Refining an antibody against a Methanobacterium EVE domain-containing protein

A surface that mixes acidic, basic and hydrophobic side chains poses an awkward chemical problem. A binder must cover the oily parts while replacing the water it strips from polar groups, and a charge that attracts one residue may repel its neighbor. The site here, spread over strands, loops and a stretch of helix in an EVE domain-containing protein from Methanobacterium, is such a surface.

The target sequence is: MVNYWLWVAKEDSMNDNDEVGSCQRWDGCDPDTEIGDYVLIYRISPHRDIKYLGEITKDCFLNTSKLPNEEYYCEFKILSNFEDELELKDMKDETELVEWYPLKNKFHKRLFSITEDYWKVLEKLIISKNQSSKDVFLN

The starting binder is an antibody Fv: VH: EVKLVESGPELKKPGETVKISCKASGFATTVFFMNWVKQAPGKGLKWMGWIFSVEGQTTYADDFKGRFAFSLETSASTAYLQINNLKNEDTATYFCAREAARSSLEVYWGQGTTLTVSS VL: DIVMTQAPATLSVTPGDRVSLSCRASQSIYDFVYWYQQKSHESPRLLLKYADEQASGIPSRFSGSGSGSDFTLTINSVEPEDVGMYYCQNVKSAKKTFGGGTKLEIK

Backbone model:
Amino acid sequence: MVNYWLWVAKEDSMNDNDEVGSCQRWDGCDPDTEIGDYVLIYRISPHRDIKYLGEITKDCFLNTSKLPNEEYYCEFKILSNFEDELELKDMKDETELVEWYPLKNKFHKRLFSITEDYWKVLEKLIISKNQSSKDVFLN
Amino acid sequence: EVKLVESGPELKKPGETVKISCKASGFATTVFFMNWVKQAPGKGLKWMGWIFSVEGQTTYADDFKGRFAFSLETSASTAYLQINNLKNEDTATYFCAREAARSSLEVYWGQGTTLTVSS
Amino acid sequence: DIVMTQAPATLSVTPGDRVSLSCRASQSIYDFVYWYQQKSHESPRLLLKYADEQASGIPSRFSGSGSGSDFTLTINSVEPEDVGMYYCQNVKSAKKTFGGGTKLEIK
């Protein structure tokens, strides 16, 4: 079963390596993260948008430089760099997201799990703004 | 069983155009990167770029911007490499290499297409 | 673009030798490197993913190490069928550049 994640990125953390097909390492992954999971990446102020879709390409692994703090790395590949970002205002206007925990809490954590129901809502909103993204979600 | 089958050898003259095909069969996924790789006789592998099956986005290595074009015909499960205004230095074997974007741990290679450009 | 530099250019060995092939990236790429083997007149074969993970069906004598900018492919006990070219490839950036290759040959 594929898990769905939301990662919260600082405004400039993705800028140097954000093309489709590029790979990155994320610090602070959930230990249940597995190859094939999907990730949406939200950028904080000033962007305030969901900009990227990625897929996990390597199971999470322990960050040995931070022992005994059990922090995990995982690795992912960018599958979409949305031309028409899903903006915070778009999400606030969507009645199906009113009770969505990350939105209600103003994206206060670096990592959230997304339920399949909310994932489907986000997917529809993203596809409505980015028709080409349909293919990457439907598989 | 998955496989990539490239079109047969080509013999061309400078100034002509060639279109090399790479037909995929047996793949379950439709989200993938199709890479093209050049290998001149006696030389190493040179990454030319890729075409992404989503919207046909392309990335070209700097040396391959201009005369080279990637395309996909998704209904035929076939990727194409077109080379315009052929030059002698285009003589090489051209490989396609497919990496599925989702949950892929494998890269599959075509058998290579030999192109000879001579007057 | 990220430049991948391989050394040595050619390595002549005796079967049974333990050998190491070097690959250096022009900037840090974490573990985002693939290793390929290419035998004469064949397509490249993926040996290692992400610096040290064996691809499917690869013999255990092939292993990888390194992170950041310096990577090593090790063949613990070279066999005659290992003759060929070995390439590393940057997979961190969207431009997936190859190194120049190391030729492995038997004395």
């Amino acid at each position: 079963m594929v898990n769905y994640w939301l990662w919260v990125a600082k405004e400039d953390s993705m800028n140097d390596n954000d093309e489709v097909g590029s790979c990155q390492r994320w610090d602070g992954c959930d230990p249940d993260t597995e190859i094939g999971d999907y990730v949406l990446i939200y950028r904080i102020s000033p962007h305030r948008d969901i900009k990227y879709l990625g897929e996990i390409t390597k199971d999470c692994f322990l960050n040995t430089s931070k022992l005994p703090n059990e922090e995990y790395y995982c690795e992912f590949k960018i599958l979409s760099n949305f031309e028409d970002e899903l903006e915070l205002k778009d999400m606030k206007d969507e009645t199906e997201l009113v009770e969505w925990y990350p939105l209600k809490n103003k994206f206060h954590k670096r990592l959230f799990s997304i339920t399949e129901d909310y994932w489907k809502v986000l997917e529809k909103l993203i596809i409505s703004k980015n028709q080409s993204s349909k293919d990457v979600f439907l598989n | 069983e998955v496989k990539l089958v490239e079109s047969g050898p080509e013999l061309k003259k400078p100034g002509e155009t060639v279109k090399i095909s790479c037909k995929a069969s047996g793949f379950a996924t439709t989200v993938f990167f199709m890479n093209w790789v050049k290998q001149a006789p006696g030389k190493g592998l040179k990454w030319m770029g890729w075409i992404f099956s989503v919207e046909g986005q392309t990335t070209y290595a700097d040396d391959f911007k201009g005369r080279f074009a990637f395309s996909l015909e998704t209904s035929a499960s076939t990727a194409y490499l077109q080379i315009n205004n052929l030059k002698n230095e285009d003589t090489a074997t051209y490989f396609c290499a497919r990496e599925a974007a989702r949950s892929s741990l494998e890269v599959y290679w075509g058998q290579g297409t030999t192109l000879t450009v001579s007057s | 673009d990220i430049v991948m530099t391989q050394a040595p250019a050619t390595l002549s060995v005796t079967p049974g030798d333990r050998v190491s092939l070097s690959c250096r990236a022009s900037q840090s790429i974490y573990d985002f490197v693939y290793w390929y083997q290419q035998k004469s007149h064949e397509s490249p074969r993926l040996l290692l993913k992400y610096a040290d993970e064996q691809a499917s069906g690869i013999p255990s004598r092939f292993s990888g190490s390194g992170s950041g900018s310096d990577f090593t492919l090790t063949i613990n006990s070279v066999e005659p069928e290992d003759v060929g070219m070995y390439y590393c490839q940057n997979v961190k950036s969207a431009k997936k550049t190859f190194g120049g290759g190391t030729k492995l040959e038997i004395k």

Numbering runs sequentially along each chain. Binder residues are marked heavy or light, and all others belong to the target. Every structure is modelled, and every effect comes from comparing computed interfaces rather than from measurement. Each candidate is built on and compared with the parent, meaning the best design so far.

The first candidate carries light A94S, and the predicted outcome is no change in affinity. In CDR-L3, alanine lies against target E19. Serine keeps that contact and adds a hydrogen bond to the V20 backbone, while light K92 trades a backbone hydrogen bond with N17 for a bond to the C23 backbone. The new hydroxyl may only recoup the cost of leaving water. Alanine stays.

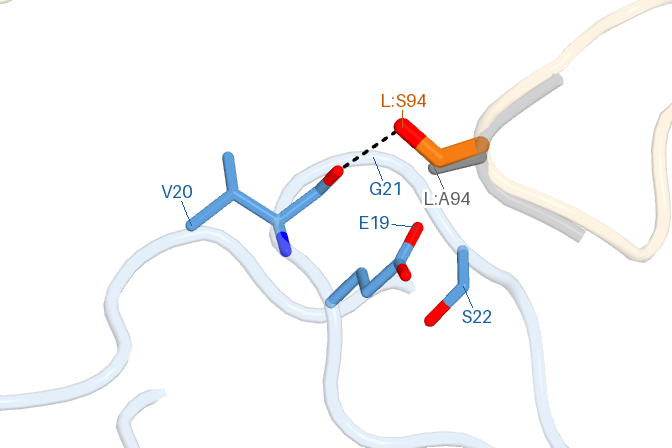
Light A94S is shown by target E19, V20, G21 and S22, with the old side chain gray, the new one orange and target residues blue. The close-ups each come from a single predicted structure, whose polar contacts are dashed; the text goes by what most predictions agree on, which may be fewer bonds.

Binding by the heavy V31I variant is predicted to resemble that of the parent. This CDR-H1 valine only grazes D135, V136 and N139, whereas the longer isoleucine rests against V136. The hydrophobic pairing is reasonable but apparently too small to matter, and valine remains.

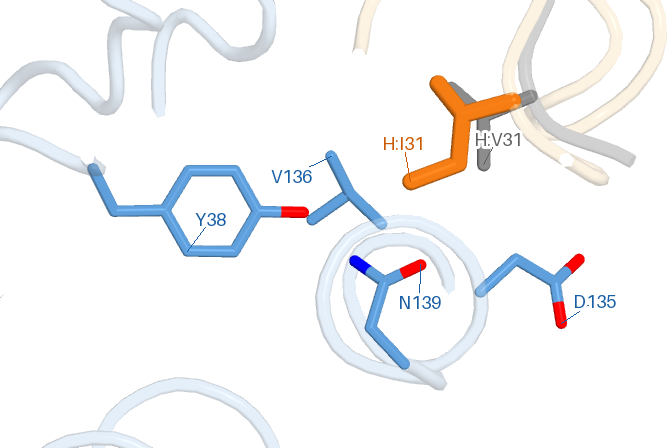
Heavy V31I is shown with target Y38, D135, V136 and N139.

Heavy F52Y together with heavy S103P is classed as affinity-enhancing in the model. In CDR-H2, phenylalanine sits against V20 and L79. Tyrosine holds on to V20 and uses its hydroxyl to bond with the L79 backbone. In CDR-H3, proline gives up serine's backbone hydrogen bond to E55 and barely reaches that residue, though it may stiffen the loop. Elsewhere, heavy V54 settles against S132 and light Y50 against T57. Neither change can be credited alone, and both pass into the new parent.

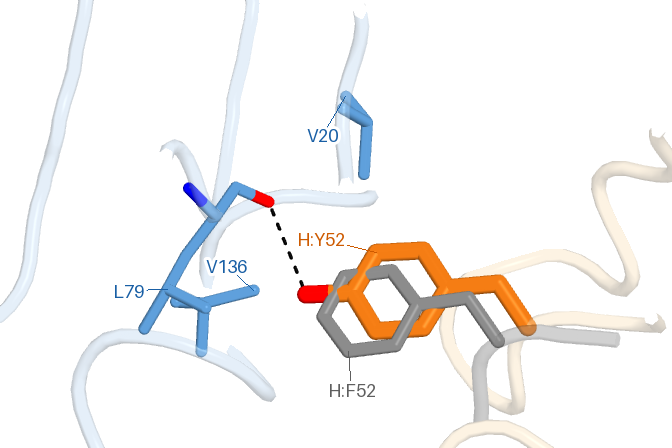
Heavy F52Y is shown with target V20, L79 and V136.

For heavy A101K with heavy P103D, the prediction is unchanged affinity. Both CDR-H3 positions are marginal: alanine brushes E55 and L79, and proline brushes E55. The lysine finds no lasting partner and the aspartate only skims I35, although light K92 gains a hydrogen bond to the C23 backbone. The new charges probably stay in water, and neither is kept.

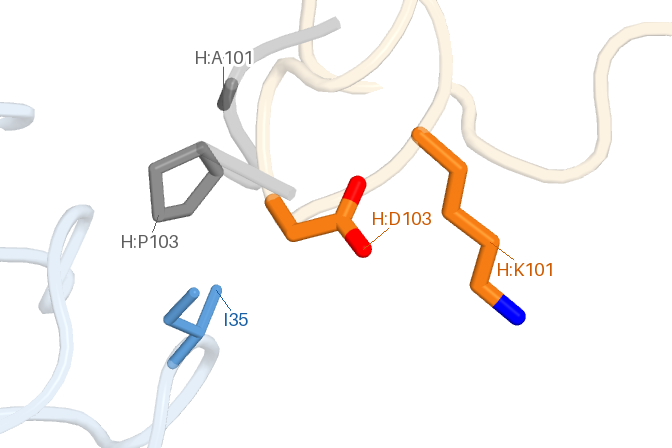
Heavy A101K and heavy P103D are shown near target I35, with the old binder laid onto the new pose.

The light D31S variant is expected to trail the parent in binding. This CDR-L1 aspartate forms a salt bridge with K58 but also sits near the like charge of E75. Serine removes the repulsion and hydrogen-bonds to E75, while K58 picks up a backbone hydrogen bond from light Y50 and a salt bridge from light D52. The original salt bridge seems to be worth more than all these compensations, so aspartate stays.

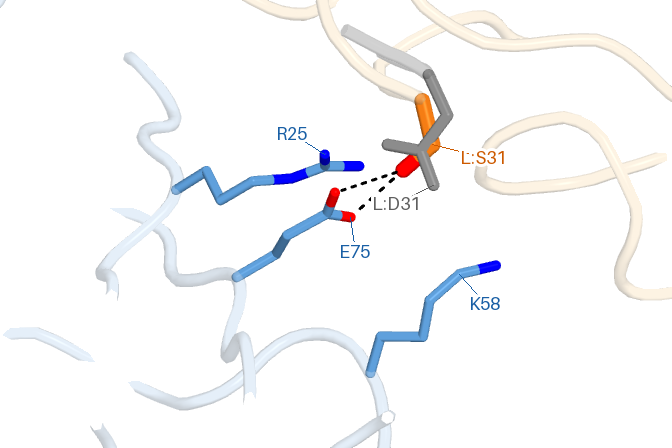
Light D31S is shown with target R25, K58 and E75.

Light S93F is computed to be affinity-neutral. The CDR-L3 serine makes only glancing contact with N17, G21 and S22, and phenylalanine lays its ring against N17. The ring fits, but resting on a polar loop residue may bury little hydrophobic surface. The parent is unchanged.

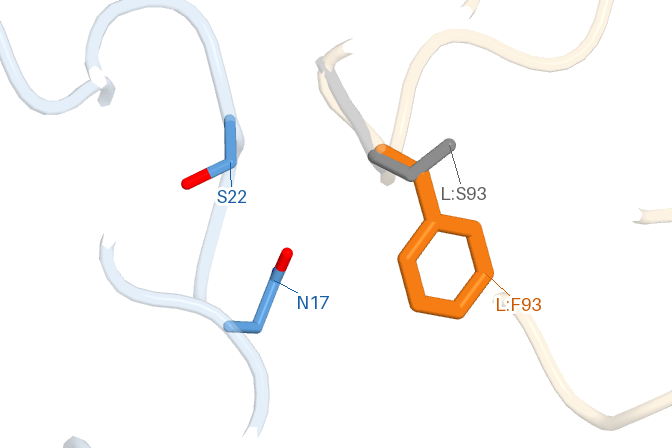
Light S93F is shown with target N17 and S22.

Light A94L brings a predicted loss of affinity. Leucine lies against E19 just as alanine does, so the contacts do not explain the result. Since serine is tolerated here, one inference is that this spot beside a charged residue suits small side chains better than hydrophobic bulk. Alanine is retained.

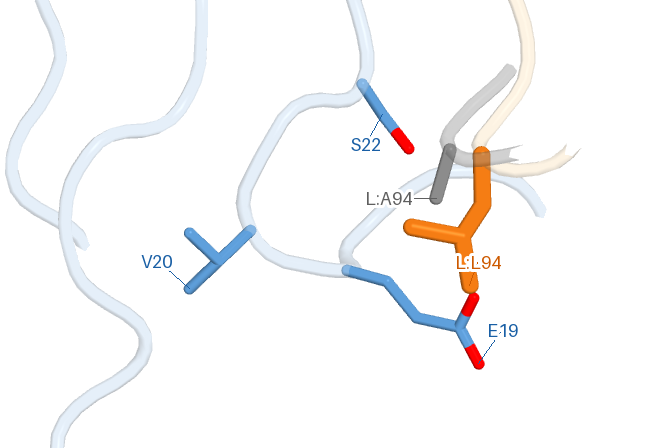
Light A94L is shown with target E19, V20 and S22.

With light D31Q, modelled binding falls far behind that of the parent. The salt bridge to K58 disappears, and glutamine hardly engages R25, K58 or E75. Like serine, it lacks the negative charge, and it does not form serine's bond to E75 either, which may explain the steeper drop. It is discarded.

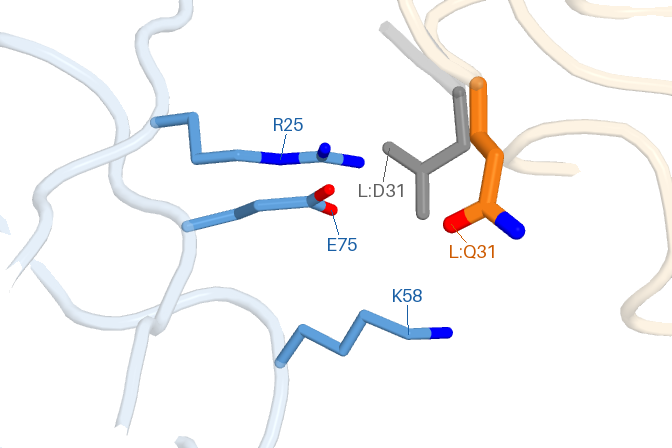
Light D31Q is shown with target R25, K58 and E75.

Light D31Y is classed as strongly affinity-reducing in the prediction. The model cannot place this variant with confidence, so no new contacts can be read from it. Tyrosine removes the charge that pairs with K58 and adds a large ring. All the replacements tried here are consistent with a need for a compact acid, and aspartate remains.

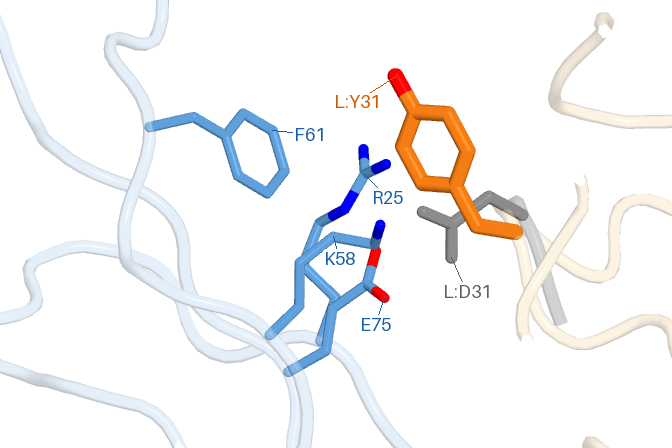
Light D31Y is shown with target R25, K58, F61 and E75.

For light K96E, the predicted outcome is a large loss of affinity. This CDR-L3 lysine donates a hydrogen bond to the G21 backbone. Glutamate cannot donate to a backbone carbonyl, and it only grazes G21 and K77, forming no salt bridge with the latter. Heavy Q57 moves against V20, but the contacts of heavy V54 with S132 and light Y50 with T57 vanish, suggesting that the lysine helps seat the whole binder. It stays.

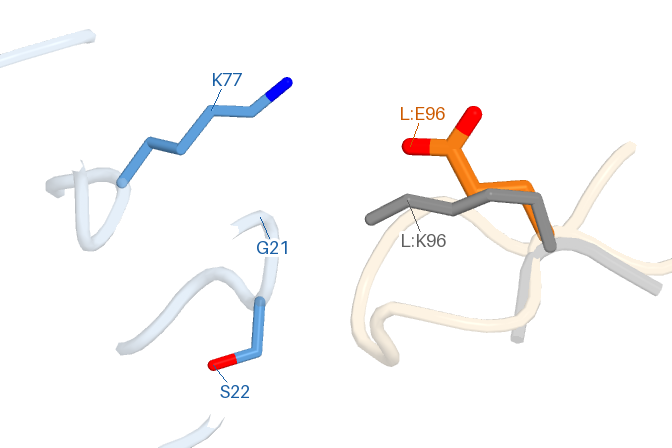
Light K96E is shown with target G21, S22 and K77.

Binding by the variant with heavy Q57Y and light Y50S is expected to match that of the parent. In CDR-H2, tyrosine turns glutamine's faint contact with V20 into real packing. In CDR-L2, serine surrenders the old ring's contact with T57 and merely brushes K58. A gain and a loss may cancel, or both may be minor. Neither change is adopted.

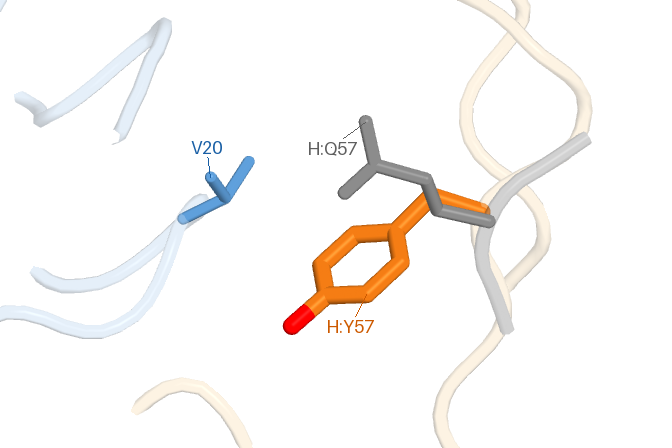
Heavy Q57Y is shown with target V20.

Heavy E55A combined with light F32H is modelled as affinity-reducing. In CDR-H2, alanine largely loses glutamate's contact with S132. In CDR-L1, phenylalanine covers C23, Q24 and E75; histidine keeps C23 and E75 and hydrogen-bonds to the latter, but lets go of Q24. Heavy Q57 gains contact with V20 and light Y30 with Q24, while light Y50 leaves T57. Lost packing may outweigh the new bond, but the cost cannot be assigned to either change, and both are dropped.

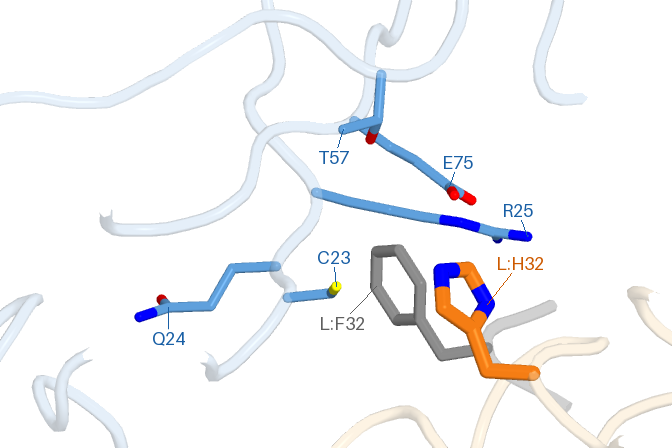
Light F32H is shown with target C23, Q24, R25, T57 and E75.

Light K92Y yields a predicted gain of affinity. In the parent, this CDR-L3 lysine contributes through a main-chain hydrogen bond with the C23 backbone. Tyrosine preserves that bond, packs against N17 and C23, and adds a bond from its own backbone to N17. Light A94 also gains a backbone hydrogen bond to S22. The ring plausibly steadies the loop against the target, and this candidate becomes the parent.

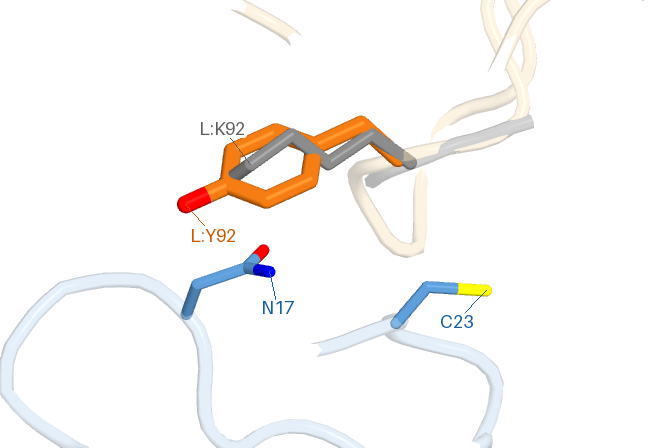
Light K92Y is shown with target N17 and C23.

Binding by the light F32R variant is predicted to lag far behind that of the parent. Phenylalanine's cover over C23, Q24 and E75 is removed, and the model finds no reliable placement for the arginine variant. Arginine could in principle pair with E75, but it is flexible and brings positive charge toward R25 and K58. Together with the histidine candidate, this suggests a preference for a nonpolar ring. Phenylalanine stays.

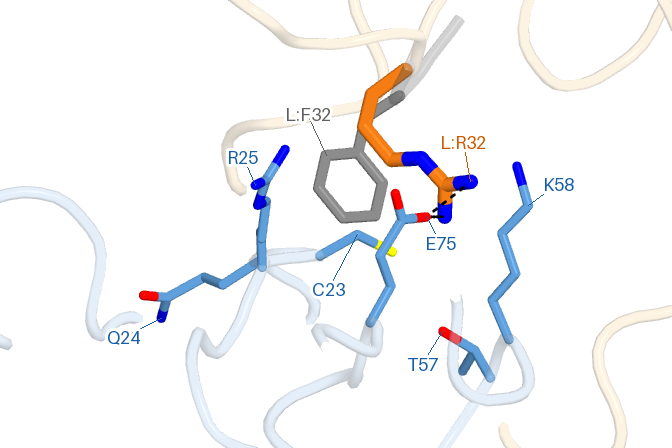
Light F32R is shown with target C23, Q24, R25, T57, K58 and E75.

The best design overall carries heavy F52Y, heavy S103P and light K92Y. It is predicted to bind far better than the start, with a confidently modelled interface.

Its sequence is: VH: EVKLVESGPELKKPGETVKISCKASGFATTVFFMNWVKQAPGKGLKWMGWIYSVEGQTTYADDFKGRFAFSLETSASTAYLQINNLKNEDTATYFCAREAARPSLEVYWGQGTTLTVSS VL: DIVMTQAPATLSVTPGDRVSLSCRASQSIYDFVYWYQQKSHESPRLLLKYADEQASGIPSRFSGSGSGSDFTLTINSVEPEDVGMYYCQNVYSAKKTFGGGTKLEIK

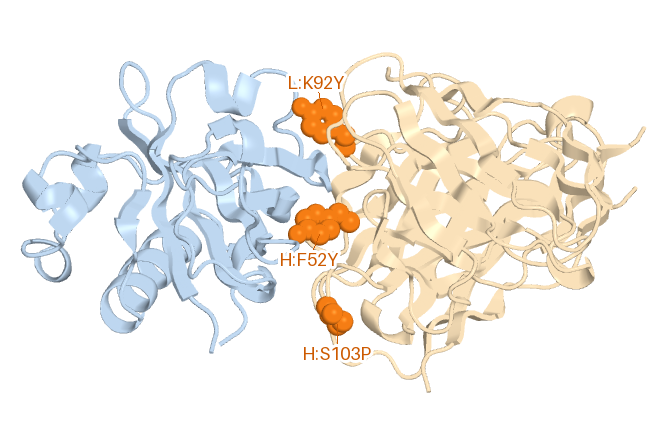
The whole final complex is shown with the target pale blue, the binder pale orange and the side chains that differ from the start as orange spheres.

The predictions favor aromatic rings over target residues 17 to 25, supported by hydrogen bonds to the target backbone. Heavy F33 and heavy Y52 cover V20, with the latter, introduced alongside heavy P103, also bonding to L79. Light F32 and light Y92 lie against C23, and light K96 supplies a donor for G21. Around them, the favored design matches charges: light D31 pairs with R25 and K58 despite nearby E75, and light E53 also meets K58. Heavy E99 pairs with K77, and heavy R102 with target E55 and Y38, though these positions and light E53 are never varied.

The predictions argue against removing the acid at light 31, reversing the charge at light 96, putting arginine at light 32 or crowding light 94 with leucine. They show little reward for extra bulk at heavy 31 or light 93, or for unpartnered charges at heavy 101 and 103. What they favor is added packing that leaves the existing salt bridges and the backbone bonds to G21 and C23 intact.